# Recognizing a strand edge and its neighboring helices on a dehydratase

The chemical problem at this site was to satisfy several kinds of surface at once. An exposed β-strand edge offered backbone hydrogen bonds, the helices beside it presented nonpolar side chains, and acidic and basic residues lay close together at the rim. The target was a 3-hydroxyacyl-ACP dehydratase from Reichenbachiella, and its partner a 68-residue minibinder.

Target sequence: MNNFHDLITFGDLRREEDEYVVPLTIDATHDVFDGHFPQHPVLPGVVTMEVLRRALELATQQKLRLSTAANIKFLGMIDPRATPEMVMRFSVTDSDDGLKVKASLRAAGDDSIVFKQQATFHVY

Starting binder: SIIIEFQSKPQFEDFVKNAVKFPDLLDEDDDIDKKLIKIIYKKLKKAEKLYKSDDSTIRVNLDEEDLN

The two are predicted to dock like this:
């Protein structure tokens, strides 16, 4: 069984104005897709939440746990064969309550948004 | 509180079906709180019973009681 880093490969983290930008590639041949779904692979929405958490670790060098979320929005289904290359864009603001994050996951080709999250994370 | 929103019923159903498998992808040492994912799954599974077939947008709120 492959683990998460075999499923999602991050590219180079960069800054664009007030945002971090992290490209990523999905391995469409990963075992997670065998039962989900035959002939129509779809990246599980819960995986996109973990993608963000790991992208935040790249940017902040801290281990983080989700504390609260004003919204977690699943806006489109992700076909890893059609859109294997994606980009996570996010901003991070320090506050007394933790790290406040606004993020979007987008297809690299047409910049269409498939996932958004506005949340607070804590260091653990 | 945690507020989760799905644009369509198929996306909601997809999330619920896959939340069971998600912990298998994570290492114990590097994992987010697997307890949180199980709480989210239980809440969404319970909410699935309450939704009617023609809802286009599904919103679920996990309050402090759900998260403890």
């Amino acid at each position: 069984m492959n683990n998460f880093h075999d499923l999602i490969t991050f590219g180079d983290l960069r800054r664009e104005e007030d945002e971090y930008v992290v490209p990523l590639t999905i391995d469409a041949t990963h075992d997670v897709f065998d039962g989900h779904f035959p002939q129509h692979p779809v990246l599980p929405g819960v995986v996109t939440m973990e993608v963000l958490r790991r992208a935040l670790e790249l940017a902040t060098q801290q281990k983080l746990r989700l504390s609260t979320a004003a919204n977690i929005k699943f806006l489109g289904m992700i076909d890893p064969r059609a859109t294997p290359e994606m980009v996570m864009r996010f901003s991070v603001t320090d506050s007394d309550d933790g790290l406040k994050v606004k993020a979007s996951l987008r297809a690299a080709g047409d910049d269409s948004i498939v996932f958004k999250q506005q949340a607070t994370f804590h260091v653990y | 509180s945690i507020i989760i929103e799905f644009q369509s019923k198929p996306q909601f159903e997809d999330f619920v079906k896959n939340a069971v498998k998600f912990p298998d992808l994570l290492d114990e040492d590097d994992d987010i709180d697997k307890k949180l994912i199980k709480i989210i799954y239980k809440k969404l599974k319970k909410a699935e019973k309450l939704y009617k077939s023609d809802d286009s947008t599904i919103r679920v709120n996990l309050d402090e009681e759900d998260l403890n």

All structures and binding outcomes described here were computed, not measured.

The binder's first strand paired with the target's edge from Ala69 to Phe74, while its first helix lay across target Pro44, Val46 and Met49. Each mutant was built on the best design so far, the incumbent, and compared with it. Substitutions always refer to the binder.

## I3V and N18Y

Binder Ile3 made backbone hydrogen bonds to target Ala69 and Ile72, while Asn18, in the first helix, hydrogen-bonded to target His36 and packed against it and Pro44. In this model, I3V with N18Y appeared to leave binding no better or worse. Val3 kept the strand pairing, and Tyr18 kept both neighbors, bonding to the His36 backbone.

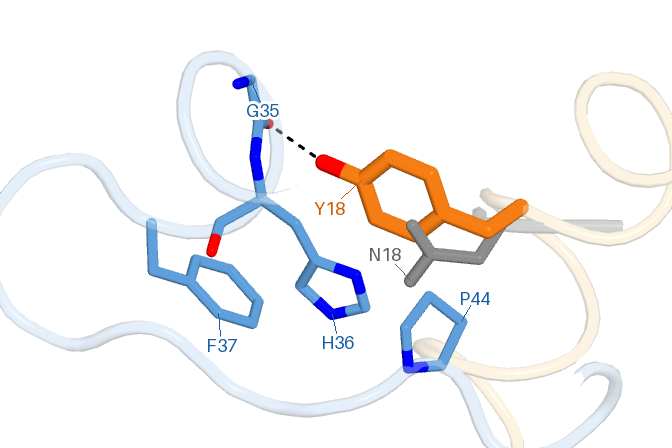
N18Y beside target Gly35, His36, Phe37 and Pro44, with the old side chain gray, the new one orange and target residues blue. Only one of the repeated predictions is pictured each time, with dashes for its possible hydrogen bonds; a bond that most other predictions lack is treated as absent in the text.

## D30L

Binder Asp30, in a loop, only grazed target Arg53, Lys63 and Tyr124. Put simply, D30L was predicted to make the binder stick just as before. Leu30 reached target Phe4, and the binder's N-terminus shifted its hydrogen bonding from target Ala69 to Thr68 and Ala70. The new nonpolar contact was perhaps too peripheral to matter.

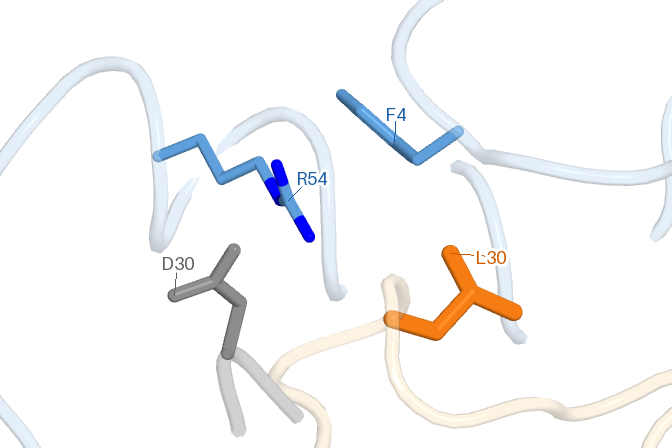
D30L near target Phe4 and Arg54, with the old binder laid onto the new pose.

## I4F and I40M

Binder Ile4 rested on target Ile72 and Phe74, and Ile40, in the second helix, brushed target Met49. The double mutant's predicted binding paralleled the incumbent's. Phe4 added Met49 to its partners, but Met40 made no lasting contact and binder Leu36 lost target Leu66. Gains and losses may have canceled.

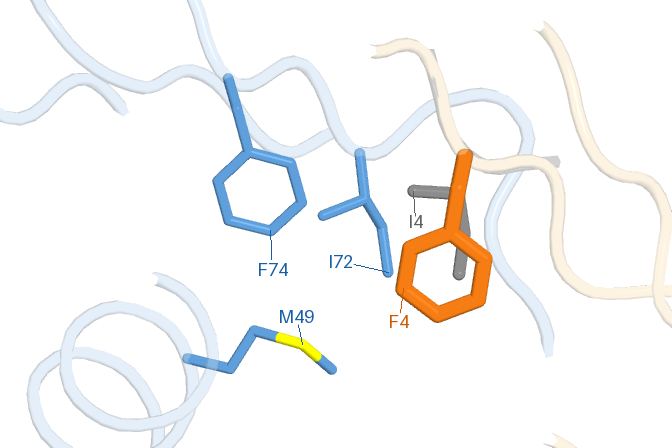
I4F among target Met49, Ile72 and Phe74.

## Q7W

Just beyond the strand, binder Gln7 made a backbone hydrogen bond to target Phe74 and lay against Leu75. Benchmarked against the incumbent, Q7W ranked equally for predicted binding. Trp7 reproduced both contacts, suggesting that the main chain mattered more here than side-chain size.

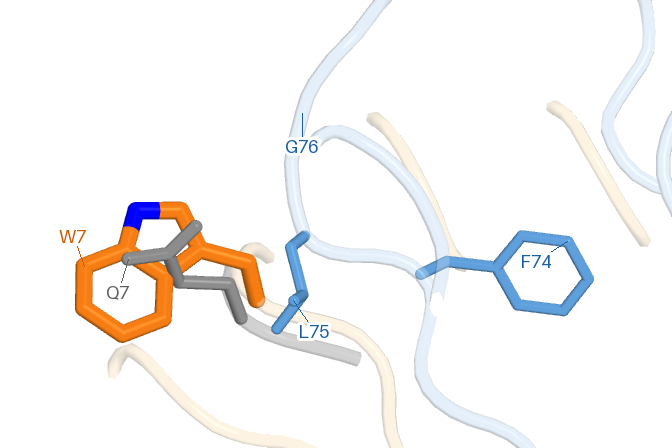
Q7W beside target Phe74, Leu75 and Gly76.

## F22Y and D24P

In the first helix, binder Phe22 packed against target Val46, Val47 and Glu50, while Asp24 had no stable partner. Computed binding after F22Y and D24P was on par with the incumbent's. Tyr22 lay instead against target Gly35 and His36, hydrogen-bonding to the Gly35 backbone, and Pro24 stayed clear of the target. One set of contacts had seemingly been traded for an equivalent one.

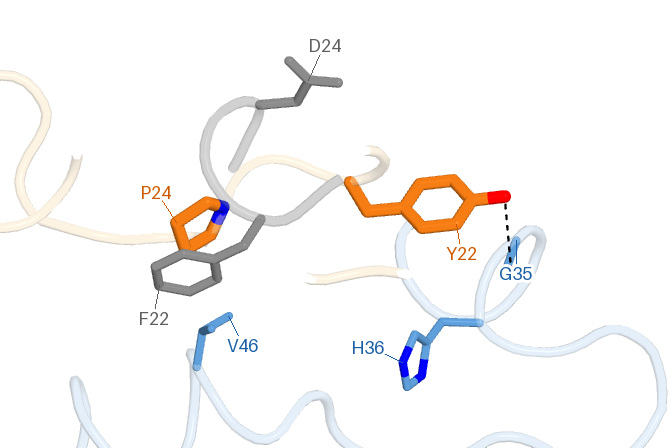
F22Y and D24P with target Gly35, His36 and Val46, the old binder laid onto the new pose.

## F22I

Here binder Phe22, whose ring lay on target Val46, Val47 and Glu50, was replaced alone. The status of F22I was a large gain in predicted affinity, and it became the incumbent. Ile22 settled among target Val32, Pro44 and Val46. A compact, branched side chain probably fitted this nonpolar cluster better than an aromatic ring could.

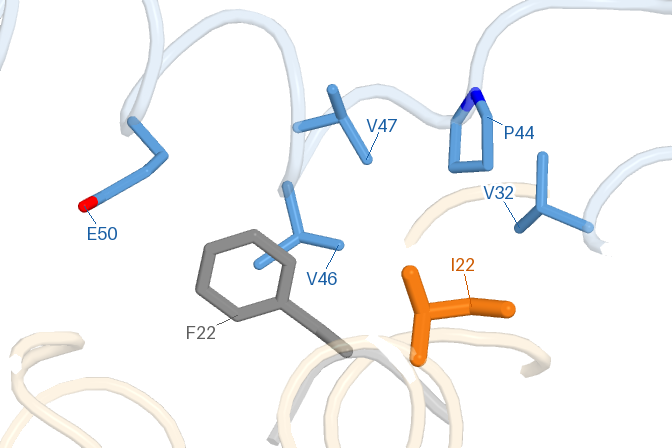
F22I amid target Val32, Pro44, Val46, Val47 and Glu50.

## I3V

In the new incumbent, binder Ile3 made backbone hydrogen bonds to target Ala70 and Ile72. In the model, I3V appeared to leave the binder neither better nor worse at binding. Val3 retained only the Ile72 pairing, yet the two β-branched residues, both well suited to strands, seemed interchangeable.

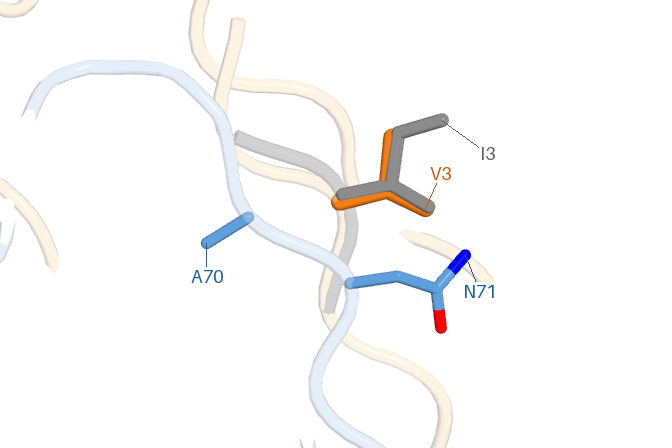
I3V beside target Ala70 and Asn71.

## P23L and I32E

Binder Pro23, in the first helix, touched target Val46, and loop residue Ile32 leaned on target Glu50. In plain terms, the mutant was expected to stick about as tightly as the incumbent. The pose shifted, with Leu23 making no persistent contact and Glu32 meeting target Tyr124. Neither original contact appeared indispensable.

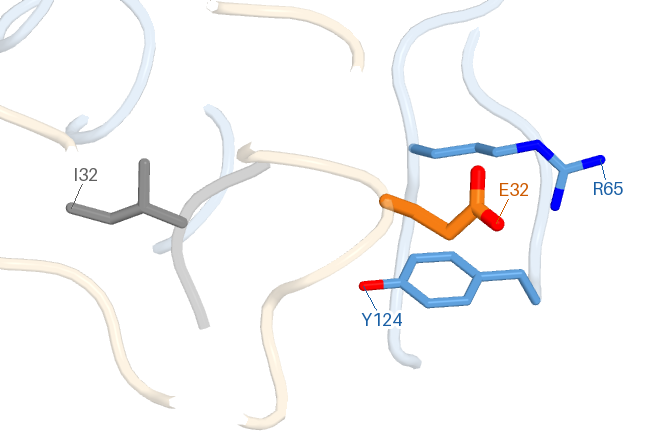
I32E near target Arg65 and Tyr124, with the old binder laid onto the new pose.

## D33E

Binder Asp33, in the loop before the second helix, packed against target Arg65 and formed a salt bridge with it. In predicted binding, D33E underperformed the incumbent by a wide margin. Glu33 still touched Arg65, but its salt bridge moved to target Arg53. With the charge unchanged, the likely cause was the extra methylene group, which placed the carboxylate differently.

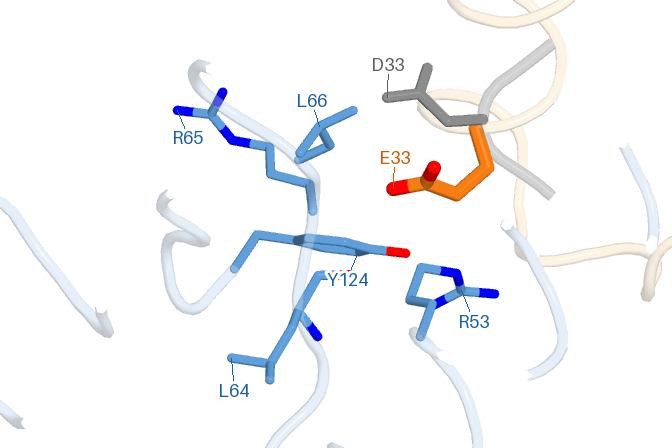
D33E with target Arg53, Leu64, Arg65, Leu66 and Tyr124.

## L25V and E28R

Binder Leu25, late in the first helix, packed on target Val32, and loop residue Glu28 hydrogen-bonded to target Asn3. Set against the incumbent, this mutant ranked far lower for computed binding. Val25 contacted target Asn3, Phe4 and Leu7, while Arg28 merely skimmed Asn2. Binder Ile22 also lost target Val32, and binder Phe15 lost target Met49. The helix may have been seated less well, though neither substitution could be blamed alone.

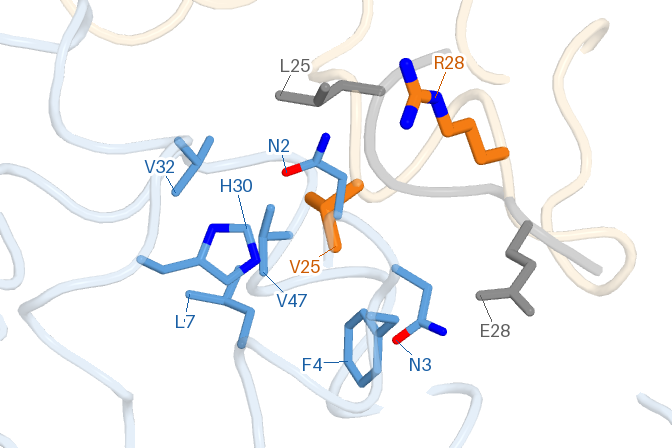
L25V and E28R near target Asn2, Asn3, Phe4, Leu7 and Val32.

## N18T

Binder Asn18 lay against target His36 and hydrogen-bonded to it. Predicted binding after N18T was level with the incumbent's. Thr18 gave up the bond but packed on target His36 and Pro44, so that hydrogen bond was apparently dispensable.

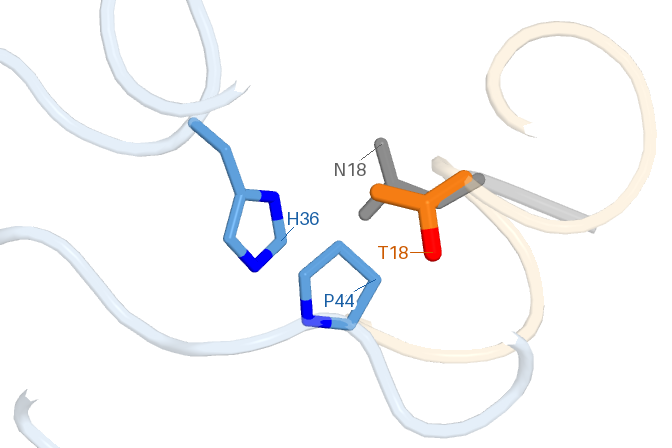
N18T beside target His36 and Pro44.

## I4K and Q11Y

Binder Ile4 covered target Ile72 and Phe74. Gln11, in the first helix, bonded to the backbone of target Phe74 and Gly76 and also touched Met77. The verdict on I4K with Q11Y was sharply diminished predicted affinity. No reliable pose emerged, so new contacts could not be assigned. Burying a lysine charge against nonpolar residues could have been costly, as could crowding by tyrosine, but the two were not separated.

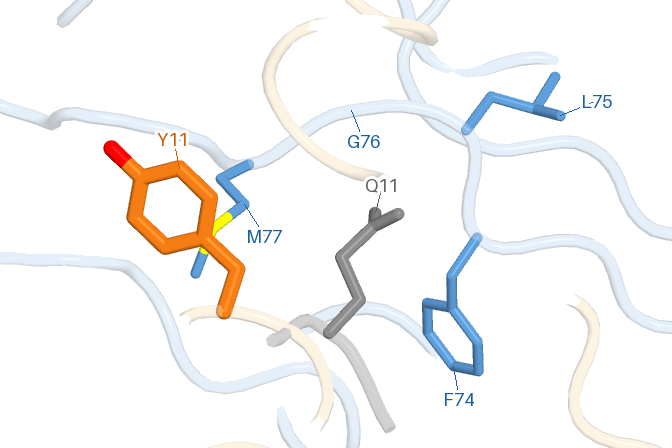
Q11Y near target Phe74, Leu75, Gly76 and Met77, with the mutant laid onto the earlier design's pose.

## I22G and I32E

Binder Ile22 sat among target Val32, Pro44 and Val46, and Ile32 adjoined target Glu50. In this model, I22G with I32E appeared to leave the binder much worse at binding. The pose moved, Gly22 scarcely reached Val46, and Glu32 lay against target Arg65. Since I32E had been tolerated alongside P23L, the likelier cause was glycine, which removed the packing side chain and tends to destabilize helices.

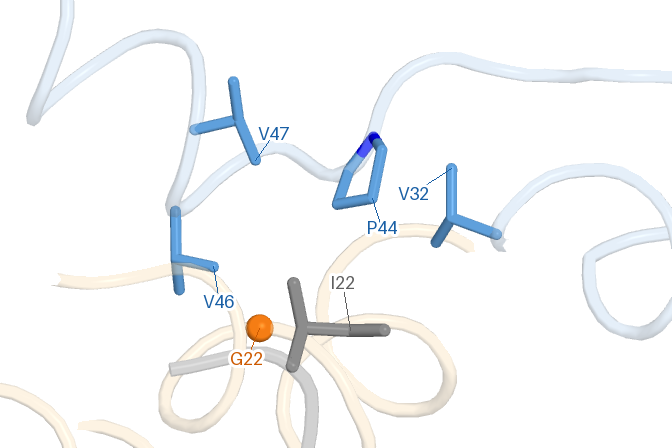
I22G among target Val32, Pro44, Val46 and Val47.

## E5V and D31H

Binder Glu5 paired with the backbone of target Ile72 and Phe74 and packed on Lys73. Loop residue Asp31 formed salt bridges with target Arg53 and Lys63 and a hydrogen bond with Tyr124, but lay near the like charges of Glu50 and Glu57. Simply put, the pair was predicted to make the binder stick more tightly, and both were carried forward.

Val5 kept its predecessor's contacts. His31 preserved backbone hydrogen bonds to target Arg53 and Arg65 and packed on Arg54, shedding both the salt bridges and the repulsion. Valine's preference for strands, relief of charge conflict, or both could have accounted for the gain.

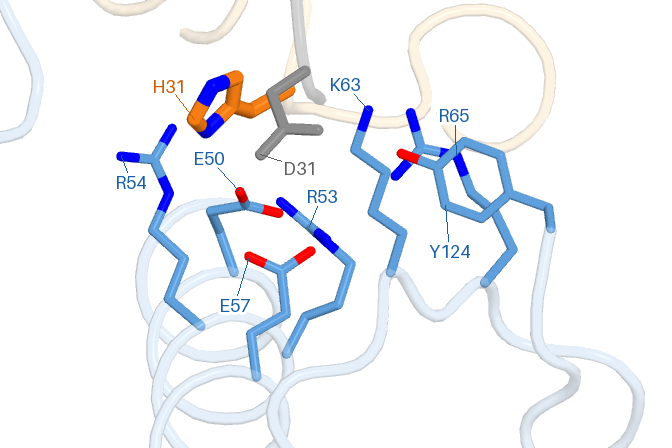
D31H amid target Glu50, Arg53, Arg54, Glu57, Lys63, Arg65 and Tyr124.

## Q11L

Binder Gln11 hydrogen-bonded to the backbone of target Phe74 and Gly76 and packed on Gly76 and Met77. The Q11L mutant's modelled binding outperformed that of the incumbent, which it replaced. Leu11 lost the hydrogen bonds but lay against target Leu75, Gly76 and Met77. Covering this nonpolar loop was probably worth more than polar bonds that had to compete with water.

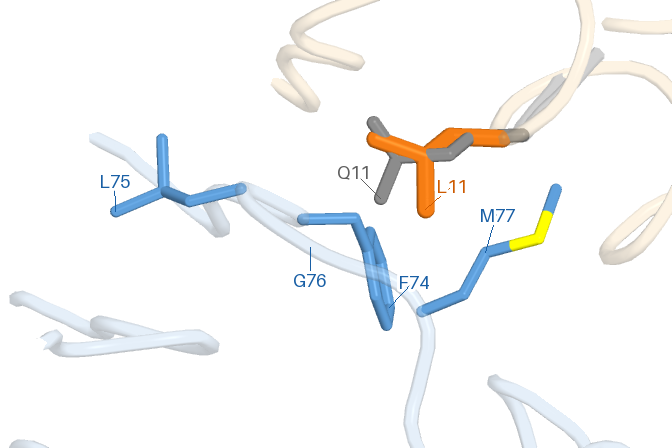
Q11L against target Phe74, Leu75, Gly76 and Met77.

## E28D

By this stage, binder Glu28 made only glancing contact with target Asn2. Benchmarked against the incumbent, E28D ranked lower for predicted binding. Asp28 gained a hydrogen bond to target Asn3, while binder Asp14 lost its packing on target Phe37 and Met77. The local contacts did not explain the decline.

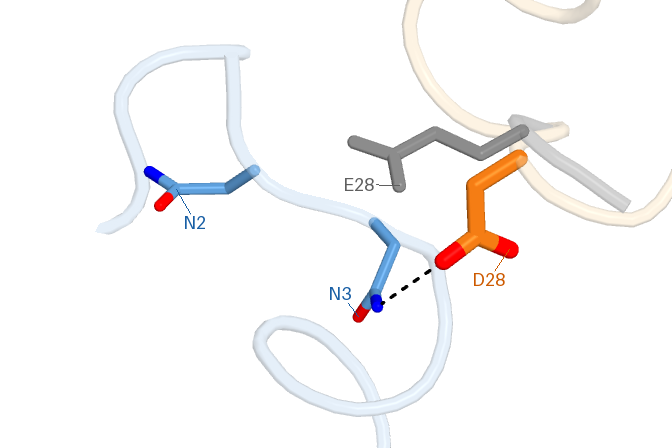
E28D near target Asn2 and Asn3.

## V5E

Binder Val5 paired with the backbone of target Ile72 and Phe74 and rested on Lys73. Computed binding after the reversion V5E was worse than the incumbent's. Glu5 made the same contacts, with no salt bridge to Lys73. This isolated a benefit of valine, plausibly from its stabilizing the strand, and left the share owed to His31 unknown.

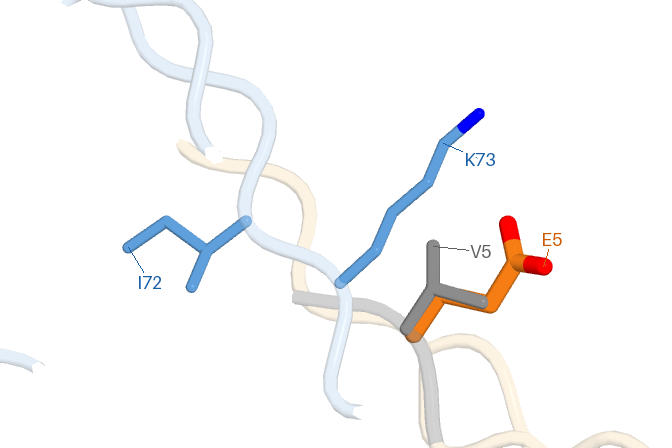
V5E beside target Ile72 and Lys73.

## E28K

Binder Glu28, still just brushing target Asn2, was given the opposite charge. The status of E28K was predicted affinity retained, and the incumbent stood. Lys28 found no regular partner on the target. Positive charge here was therefore unlikely, by itself, to explain the earlier loss with L25V and E28R.

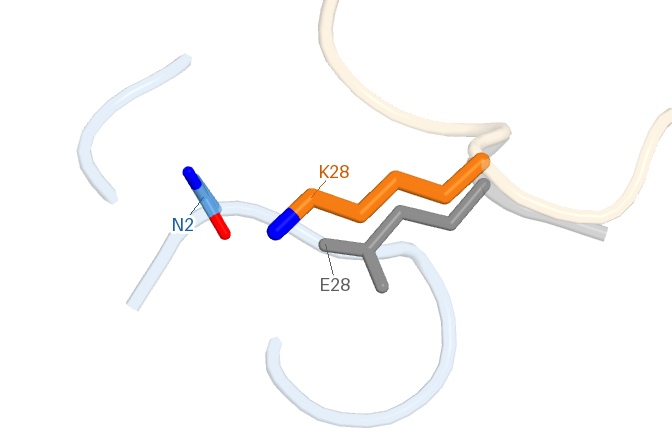
E28K near target Asn2.

## The resulting design

The best design carried E5V, Q11L, F22I and D31H. It ranked far above the start for predicted binding, and its interface was modelled with confidence.

Final binder: SIIIVFQSKPLFEDFVKNAVKIPDLLDEDDHIDKKLIKIIYKKLKKAEKLYKSDDSTIRVNLDEEDLN

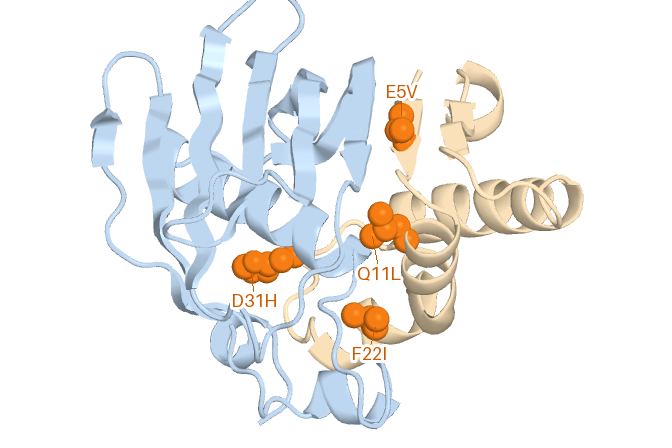
The whole final complex, with the target pale blue, the binder pale orange and side chains that differ from the start as orange spheres.

## What the target asked of a binder

The predictions favored a strand paired with the target's edge from Ala69 to Phe74, with valine at binder position 5 and nonpolar residues at positions 2, 4 and 6. In the first helix they favored leucine at 11 against target Leu75 to Met77, and compact, branched isoleucine at 22 among target Val32, Pro44 and Val46. Binder Phe15 and Leu26 completed this nonpolar face, though neither was varied. At the charged rim, the preference was for aspartate at binder position 33, paired with target Arg65, and histidine at 31 belonged to an improved mutant. Binder positions 3, 7, 18 and 30 tolerated the alternatives tried.

The predictions argued against glutamate at binder positions 5 and 33 and aspartate at 28. They also disfavored I4K with Q11Y, L25V with E28R, and I22G with I32E, each known only as a pair. Overall, close nonpolar fit and a well-placed charge appeared to count for more than additional bulk or additional hydrogen bonds.